The target is zonular occludens toxin Zot from Nitrosomonas ureae, possibly a single domain of it: MIIILTATPGCGKTNHAVWSHIKPAVENERIVYVCGIPDLKLMHIKLLIAKLNTWAERTPIDPIDPEGKQKLNNITEGSLIVVDEAAYPWPAIDLKDPPEYIKYLSQHRKHGLDFLVITQSPKFVHPFVLENADRHIHLSQEWSGNKQYEWSELR

The starting design is a 69-residue minibinder: MKLKKVNIKVISEIVKDGEKKSTIYTPFGEEIIYYKDSPRVVLRYLKKVLAYKGAEPSLSDEEVIKLLQ

Predicted starting complex, target first:
């Protein structure tokens, strides 16, 4: 599953990510990779942008079984991958020929991967990331507290 | 299938508010884990990462736990 999480500034999108997504994953002993959330207190593997963008790289082909299934080189299957401020690693450039780490997002279920993609500026995120999203969660502020809105897709 | 024993190196430090940062060097690359959990919970996490690669630490569980403290 690919979830896009957006919020107006100060609406606690990091707290929503922690409470609704990261904490349940850690409690279920799921591997959680995090790119960009500073000071996260829940157990996680830190991803720098350069390593995040290798997620779709595979182990070398086995010469004894060249048609055998390869493993992901840098990411454990079945993990949650959290990308904070996704416009930095996945900017809206190269729209005609997206990088492989964006192109292969359509195949994330094959590896049992879930992505939580967090941004204040979805228009600056590569549109192929948004097109592959299963859910869009938007947080907005009101006088009594934050509100959560959900759209089926972001266009 | 039997897991291949591999050497690891662990460098741990305390960061803010009692959180720990462990840099784990493996033949497959390095992993940087942030945690407040007990070392035994973190060891299970590391074992899952290595088992995906068909590996386990050559160190004993208690030796790895000691490095994570």
């Amino acid at each position: 599953m690919i979830i896009i999480l957006t919020a107006t500034p100060g609406c606690g999108k990091t707290n929503h990510a922690v409470w609704s997504h990261i904490k349940p994953a850690v409690e279920n002993e799921r591997i959680v990779y995090v790119c960009g959330i500073p000071d996260l207190k829940l157990m996680h593997i830190k991803l720098l942008i350069a390593k995040l963008n290798t997620w779709a790289e595979r182990t070398p082909i086995d010469p004894i079984d060249p048609e055998g299934k390869q493993k992901l080189n840098n990411i454990t299957e079945g993990s949650l991958i959290v990308v904070d401020e996704a416009a930095y690693p996945w900017p809206a450039i190269d729209l005609k020929d997206p990088p492989e780490y964006i192109k292969y997002l359509s195949q994330h279920r094959k590896h049992g991967l879930d992505f939580l993609v967090i941004t204040q500026s979805p228009k600056f995120v590569h549109p192929f990331v948004l097109e592959n999203a299963d859910r869009h969660i938007h947080l907005s502020q009101e006088w009594s507290g934050n509100k959560q809105y959900e759209w089926s897709e972001l266009r | 299938m039997k897991l291949k024993k591999v050497n690891i190196k662990v460098i741990s430090e305390i960061v803010k508010d009692g959180e720990k940062k462990s840099t784990i060097y493996t033949p497959f690359g390095e992993e940087i884990i942030y945690y407040k959990d007990s070392p035994r919970v973190v060891l299970r996490y590391l074992k899952k990462v290595l088992a995906y690669k068909g590996a386990e630490p050559s160190l004993s569980d208690e030796e790895v736990i000691k490095l994570l403290q």

The site centres on target Met43 through Lys46, where the binder's fourth strand pairs with a target strand. The binder's first helix reaches target Glu29, Ile31 and the loop from Lys71 to Glu77. All structures and outcomes here are computed, with each verdict coming from a prediction rather than an experiment.

What does E19G do in the binder's third strand?

Result: Predicted binding is much weaker. Binder Glu19 rests against target Lys41, whereas glycine holds no lasting contact, although binder Val41 gains one with target Met43. Lost packing and glycine's poor fit to strands could both contribute.

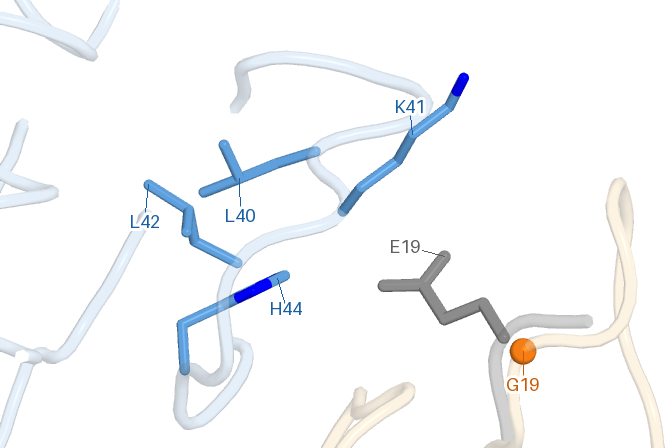
E19G is shown with the old side chain gray, the new residue orange, and target Leu40, Lys41, Leu42 and His44 blue. The close-ups each come from a single predicted structure, whose polar contacts are dashed; some don't hold up in repeat predictions, and the text doesn't count them.

How does K48E, a charge reversal in the binder's first helix, fare?

Result: It is predicted to impair binding severely. Binder Lys48 forms a salt bridge with target Glu29, hydrogen-bonds to its backbone and leans on target Ile31. Glutamate only grazes Ile31, and Glu29 probably repels it.

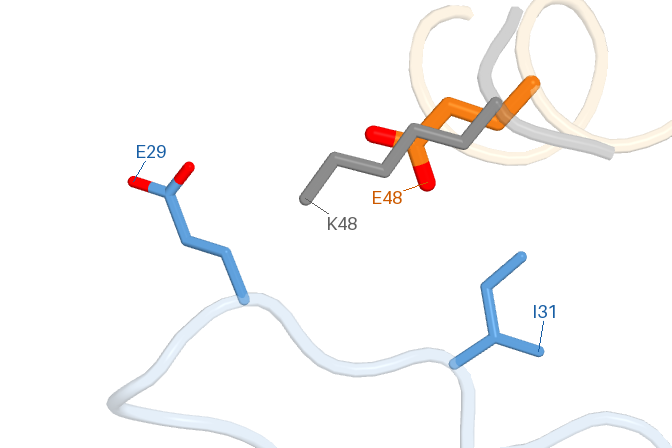
K48E is shown beside target Glu29 and Ile31.

What happens when Y25F removes a hydroxyl from the binder's third strand?

Result: The swap is predicted to be harmless. Neither ring makes steady contact with the target, so the hydroxyl likely has no interface role. The parent sequence stays as it is.

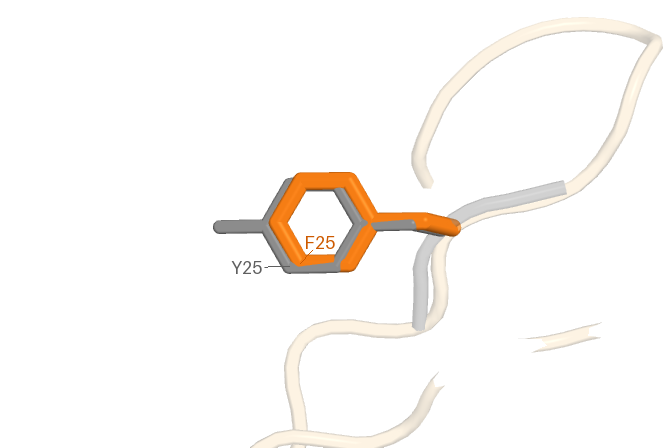
Y25F is shown with no target residue near enough to draw.

What follows from Y52A in the binder's first helix?

Result: The modelled interaction gets far weaker. Binder Tyr52 nestles among target Lys71, Leu72, Thr76 and Glu77, hydrogen-bonding with Lys71 and the Leu72 backbone. Alanine merely brushes Thr76, suggesting that the large side chain anchors the helix to this loop.

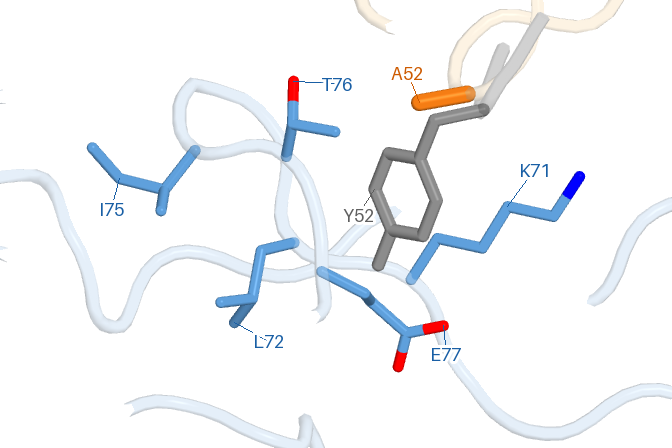
Y52A is shown with target Lys71, Leu72, Thr76 and Glu77.

How does I32T+K53E, altering the binder's fourth strand and first helix, compare?

Result: This mutant is predicted to be very harmful. In the parent sequence, binder Ile32 pairs backbones with target Lys46 and lies against it, while binder Lys53 contacts target Asn73 and hydrogen-bonds to its backbone. The mutant cannot be placed reliably on the target, so its contacts are unknown and neither swap can be singled out.

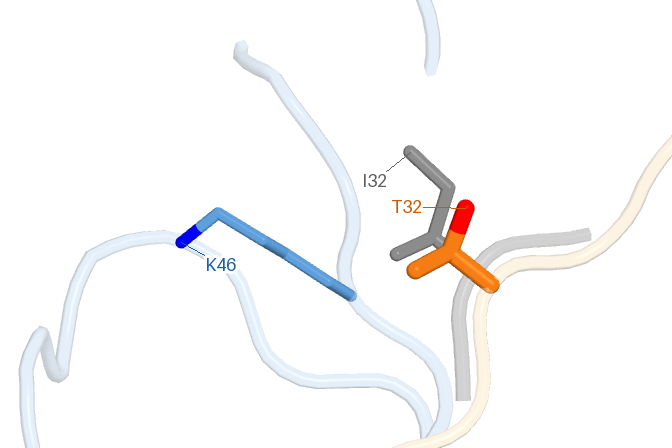
I32T is shown next to target Lys46.

Does D37E, lengthening an acidic side chain in a binder loop, matter?

Result: Predicted binding is essentially unchanged. Both residues touch target Met43 and carry the same charge, and the extra length seems to add nothing. The swap is not kept.

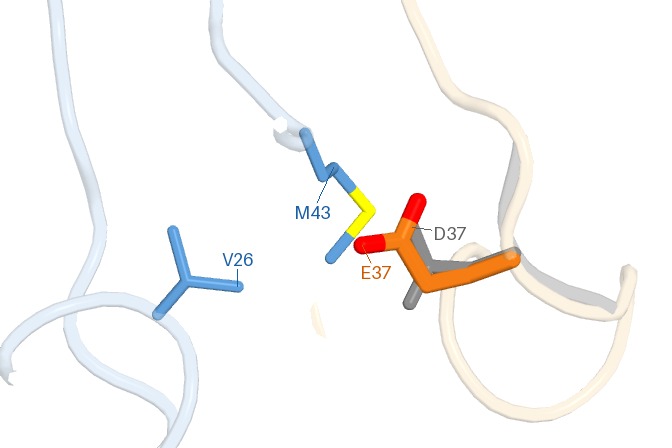
D37E is shown with target Val26 and Met43.

What does E19A+I33V do to the binder's third and fourth strands?

Result: The pair is predicted to weaken binding greatly. Binder Ala19 loses the contact with target Lys41, while binder Val33, like isoleucine, only skims target Met43, His44 and Ile45. New helix contacts with target Met43 and Arg30 do not compensate. The resemblance to E19G points toward position 19, though I33V may contribute.

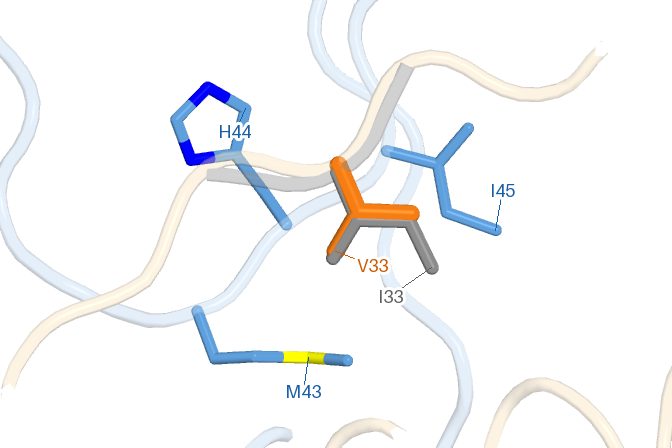
I33V is shown facing target Met43, His44 and Ile45.

How does E30R+I33Y, within the binder's fourth strand, turn out?

Result: Predicted binding is far weaker. Binder Arg30 keeps the backbone hydrogen bond to target Lys51, and binder Tyr33 now presses on target Met43 and Ile45. However, binder Glu31 loses its salt bridge to Lys51, and binder Tyr35 leaves Met43. Positive charge near Lys51 or crowding by the new ring could be responsible.

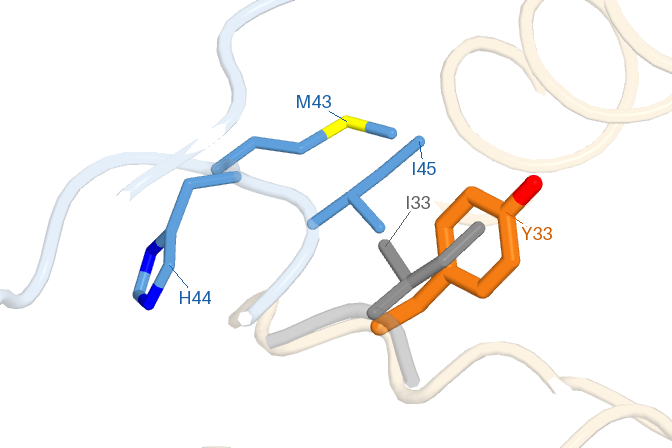
I33Y is shown alongside target Met43, His44 and Ile45.

What is the effect of R44Y in the binder's first helix?

Result: It is predicted to be highly harmful. The salt bridge from binder Arg44 to target Glu29 gives way to a neutral hydrogen bond and packing. Since contacts are gained elsewhere, the lost charge pairing is the likeliest cause.

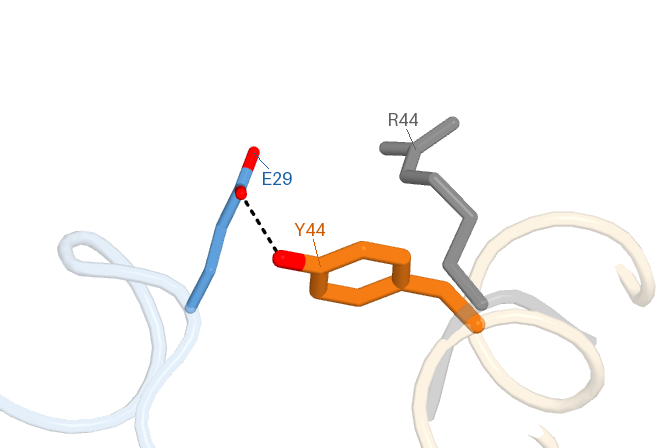
R44Y is shown beside target Glu29.

What comes of E19L+V41A, in the binder's third strand and first helix?

Result: This mutant is predicted to improve binding and becomes the parent sequence. Binder Leu19 preserves the contact with target Lys41 that glycine and alanine lose, plausibly by covering the lysine's hydrocarbon stem. Binder Ala41 settles against target Met43, which valine hardly reaches, and binder Ile33 and Tyr45 gain contacts with target Ile45 and Arg30, respectively. Alanine may let the helix sit closer, but neither swap is tested alone.

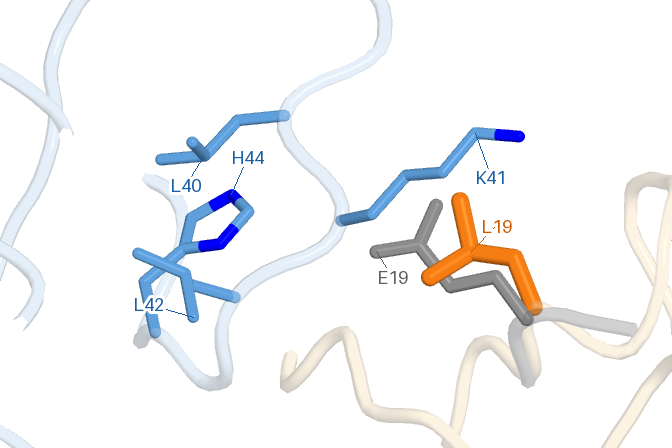
E19L is shown with target Leu40, Lys41, Leu42 and His44.

How does this parent sequence respond to K53R in its first helix?

Result: The modelled interaction holds about steady, and the swap is not adopted. Binder Arg53 gives up lysine's packing against target Asn73 but hydrogen-bonds to the backbones of target Leu72 and Asn73. Either long, positive donor seems to suit this loop.

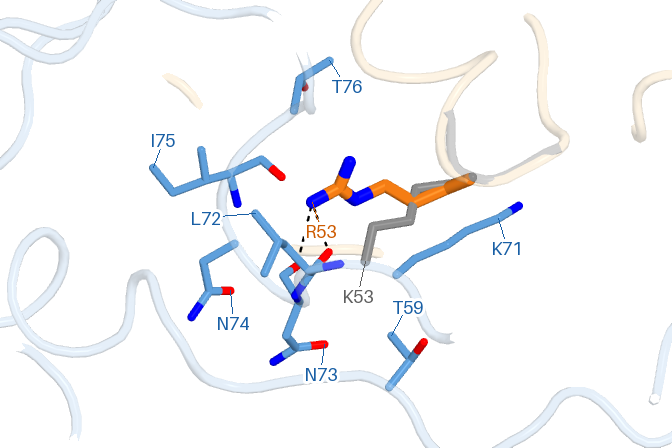
K53R is shown near target Lys71, Leu72, Asn73 and Asn74.

What does K16P do in the binder's second strand?

Result: It is predicted to be harmless, but is not carried forward. Proline drops the salt bridge and packing between binder Lys16 and target Asp39, while binder Asp17 gains packing against target Lys41. The bridge may be dispensable, or its loss offset.

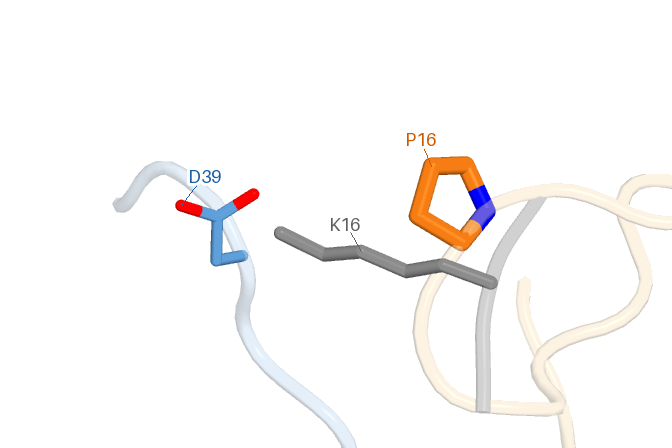
K16P is shown next to target Asp39.

How does V42A in the binder's first helix fare?

Result: Predicted binding stays about the same, so binder Val42 remains. Alanine scarcely reaches target Met43, which valine rests on. Binder Tyr45 picks up target His44 as binder Ile33 leaves target Ile45, and these changes may balance.

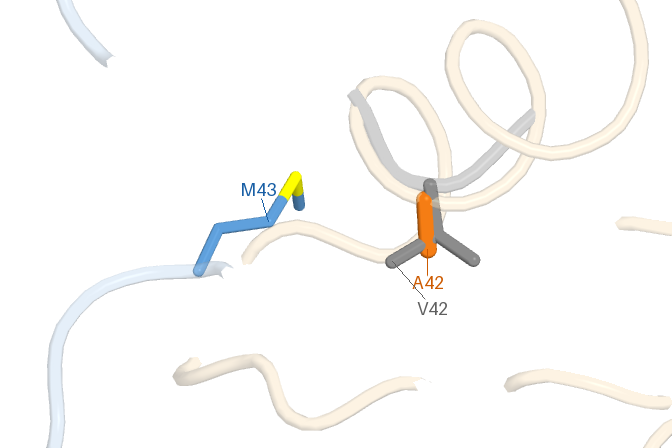
V42A is shown beside target Met43.

What happens with Y45L, further along that helix?

Result: The swap is predicted to strengthen binding and joins the parent sequence. Binder Tyr45 hydrogen-bonds to the backbones of target Arg30 and Val32 and touches target Arg30, Ile31, Met43 and Ile45. Leucine keeps only Met43 and Ile45, and binder Ile33 loses its hold on Ile45, so the contacts alone do not explain the gain. Perhaps leucine fits this nonpolar patch without the cost of burying a hydroxyl.

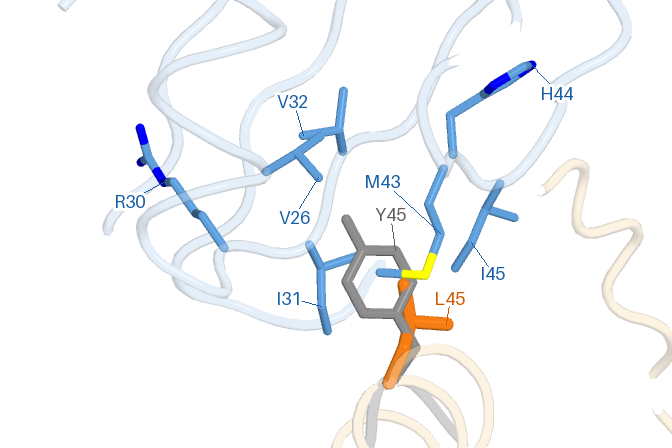
Y45L is shown with target Arg30, Ile31, Val32, Met43 and Ile45.

What does K53I do in the binder's first helix?

Result: It is predicted to impair binding sharply. Isoleucine's side chain cannot reproduce the hydrogen bond from binder Lys53 to the backbone of target Asn73. The binder shifts, leaving its Ile53 glancing off target Ile137 and Glu153 and losing contacts with target Lys41, Met43 and Leu72. Together with K53R, this suggests a need for a positive donor. The swap is discarded.

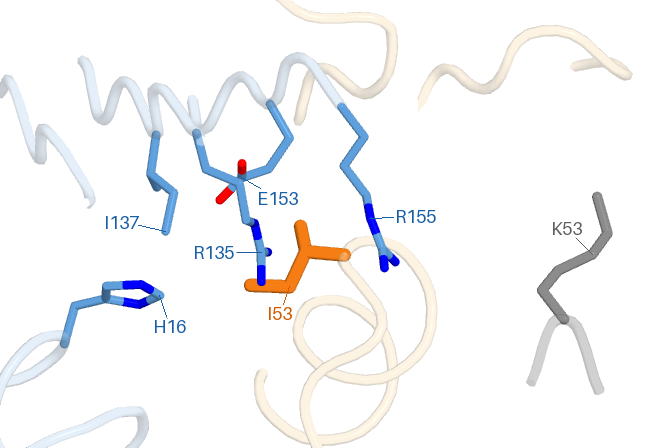
K53I is shown near target Ile137 and Glu153, with the old binder overlaid on the new pose.

How does K16P+Y34F, in the binder's second and fourth strands, compare?

Result: Predicted binding is little changed, and the parent sequence stands. The salt bridge to target Asp39 again disappears, and binder Phe34 meets target Met43 instead of His44 and Lys46. The strand pairing slides by one residue, with binder Glu31 and Ile33 replacing Ile32 and Tyr34 opposite target Lys46 and His44. Bonds to target Lys51 are lost, but the new pairing may compensate.

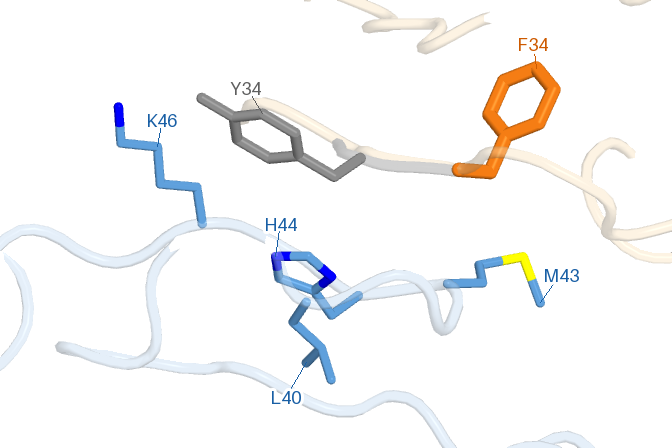
Y34F is shown with target Leu40, Met43, His44 and Lys46.

The best design overall is E19L+V41A+Y45L, with a confidently modelled interface and much stronger predicted binding than the start: MKLKKVNIKVISEIVKDGLKKSTIYTPFGEEIIYYKDSPRAVLRLLKKVLAYKGAEPSLSDEEVIKLLQ

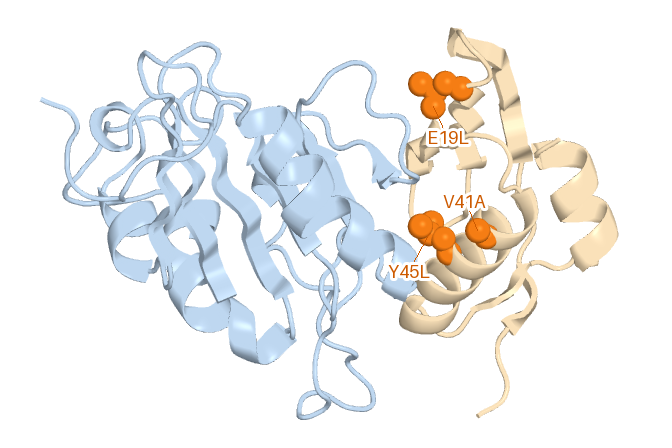
The final complex is shown with the target pale blue, the binder pale orange, and the side chains from E19L+V41A+Y45L as orange spheres.

For this target, the predictions favor a binder strand paired with target His44 and Lys46, through binder Ile32 and Tyr34 in the best design. Beside it, they favor compact nonpolar side chains over target Met43 and Ile45, namely binder Leu45 and possibly Ala41. Binder position 19 appears to need enough length to lie against target Lys41, as leucine does. On the binder's helix, they favor positive residues at 44 and 48 facing target Glu29, a large side chain such as Tyr52 against the loop around target Leu72, and lysine or arginine at 53 for the backbone of target Asn73.

Binder positions 16, 25, 37 and 42 tolerate the swaps tried. The predictions argue against shrinking binder residue 19 or 52, removing the positive charge at 44, 48 or 53, or combining arginine at 30 with a bulky ring at 33.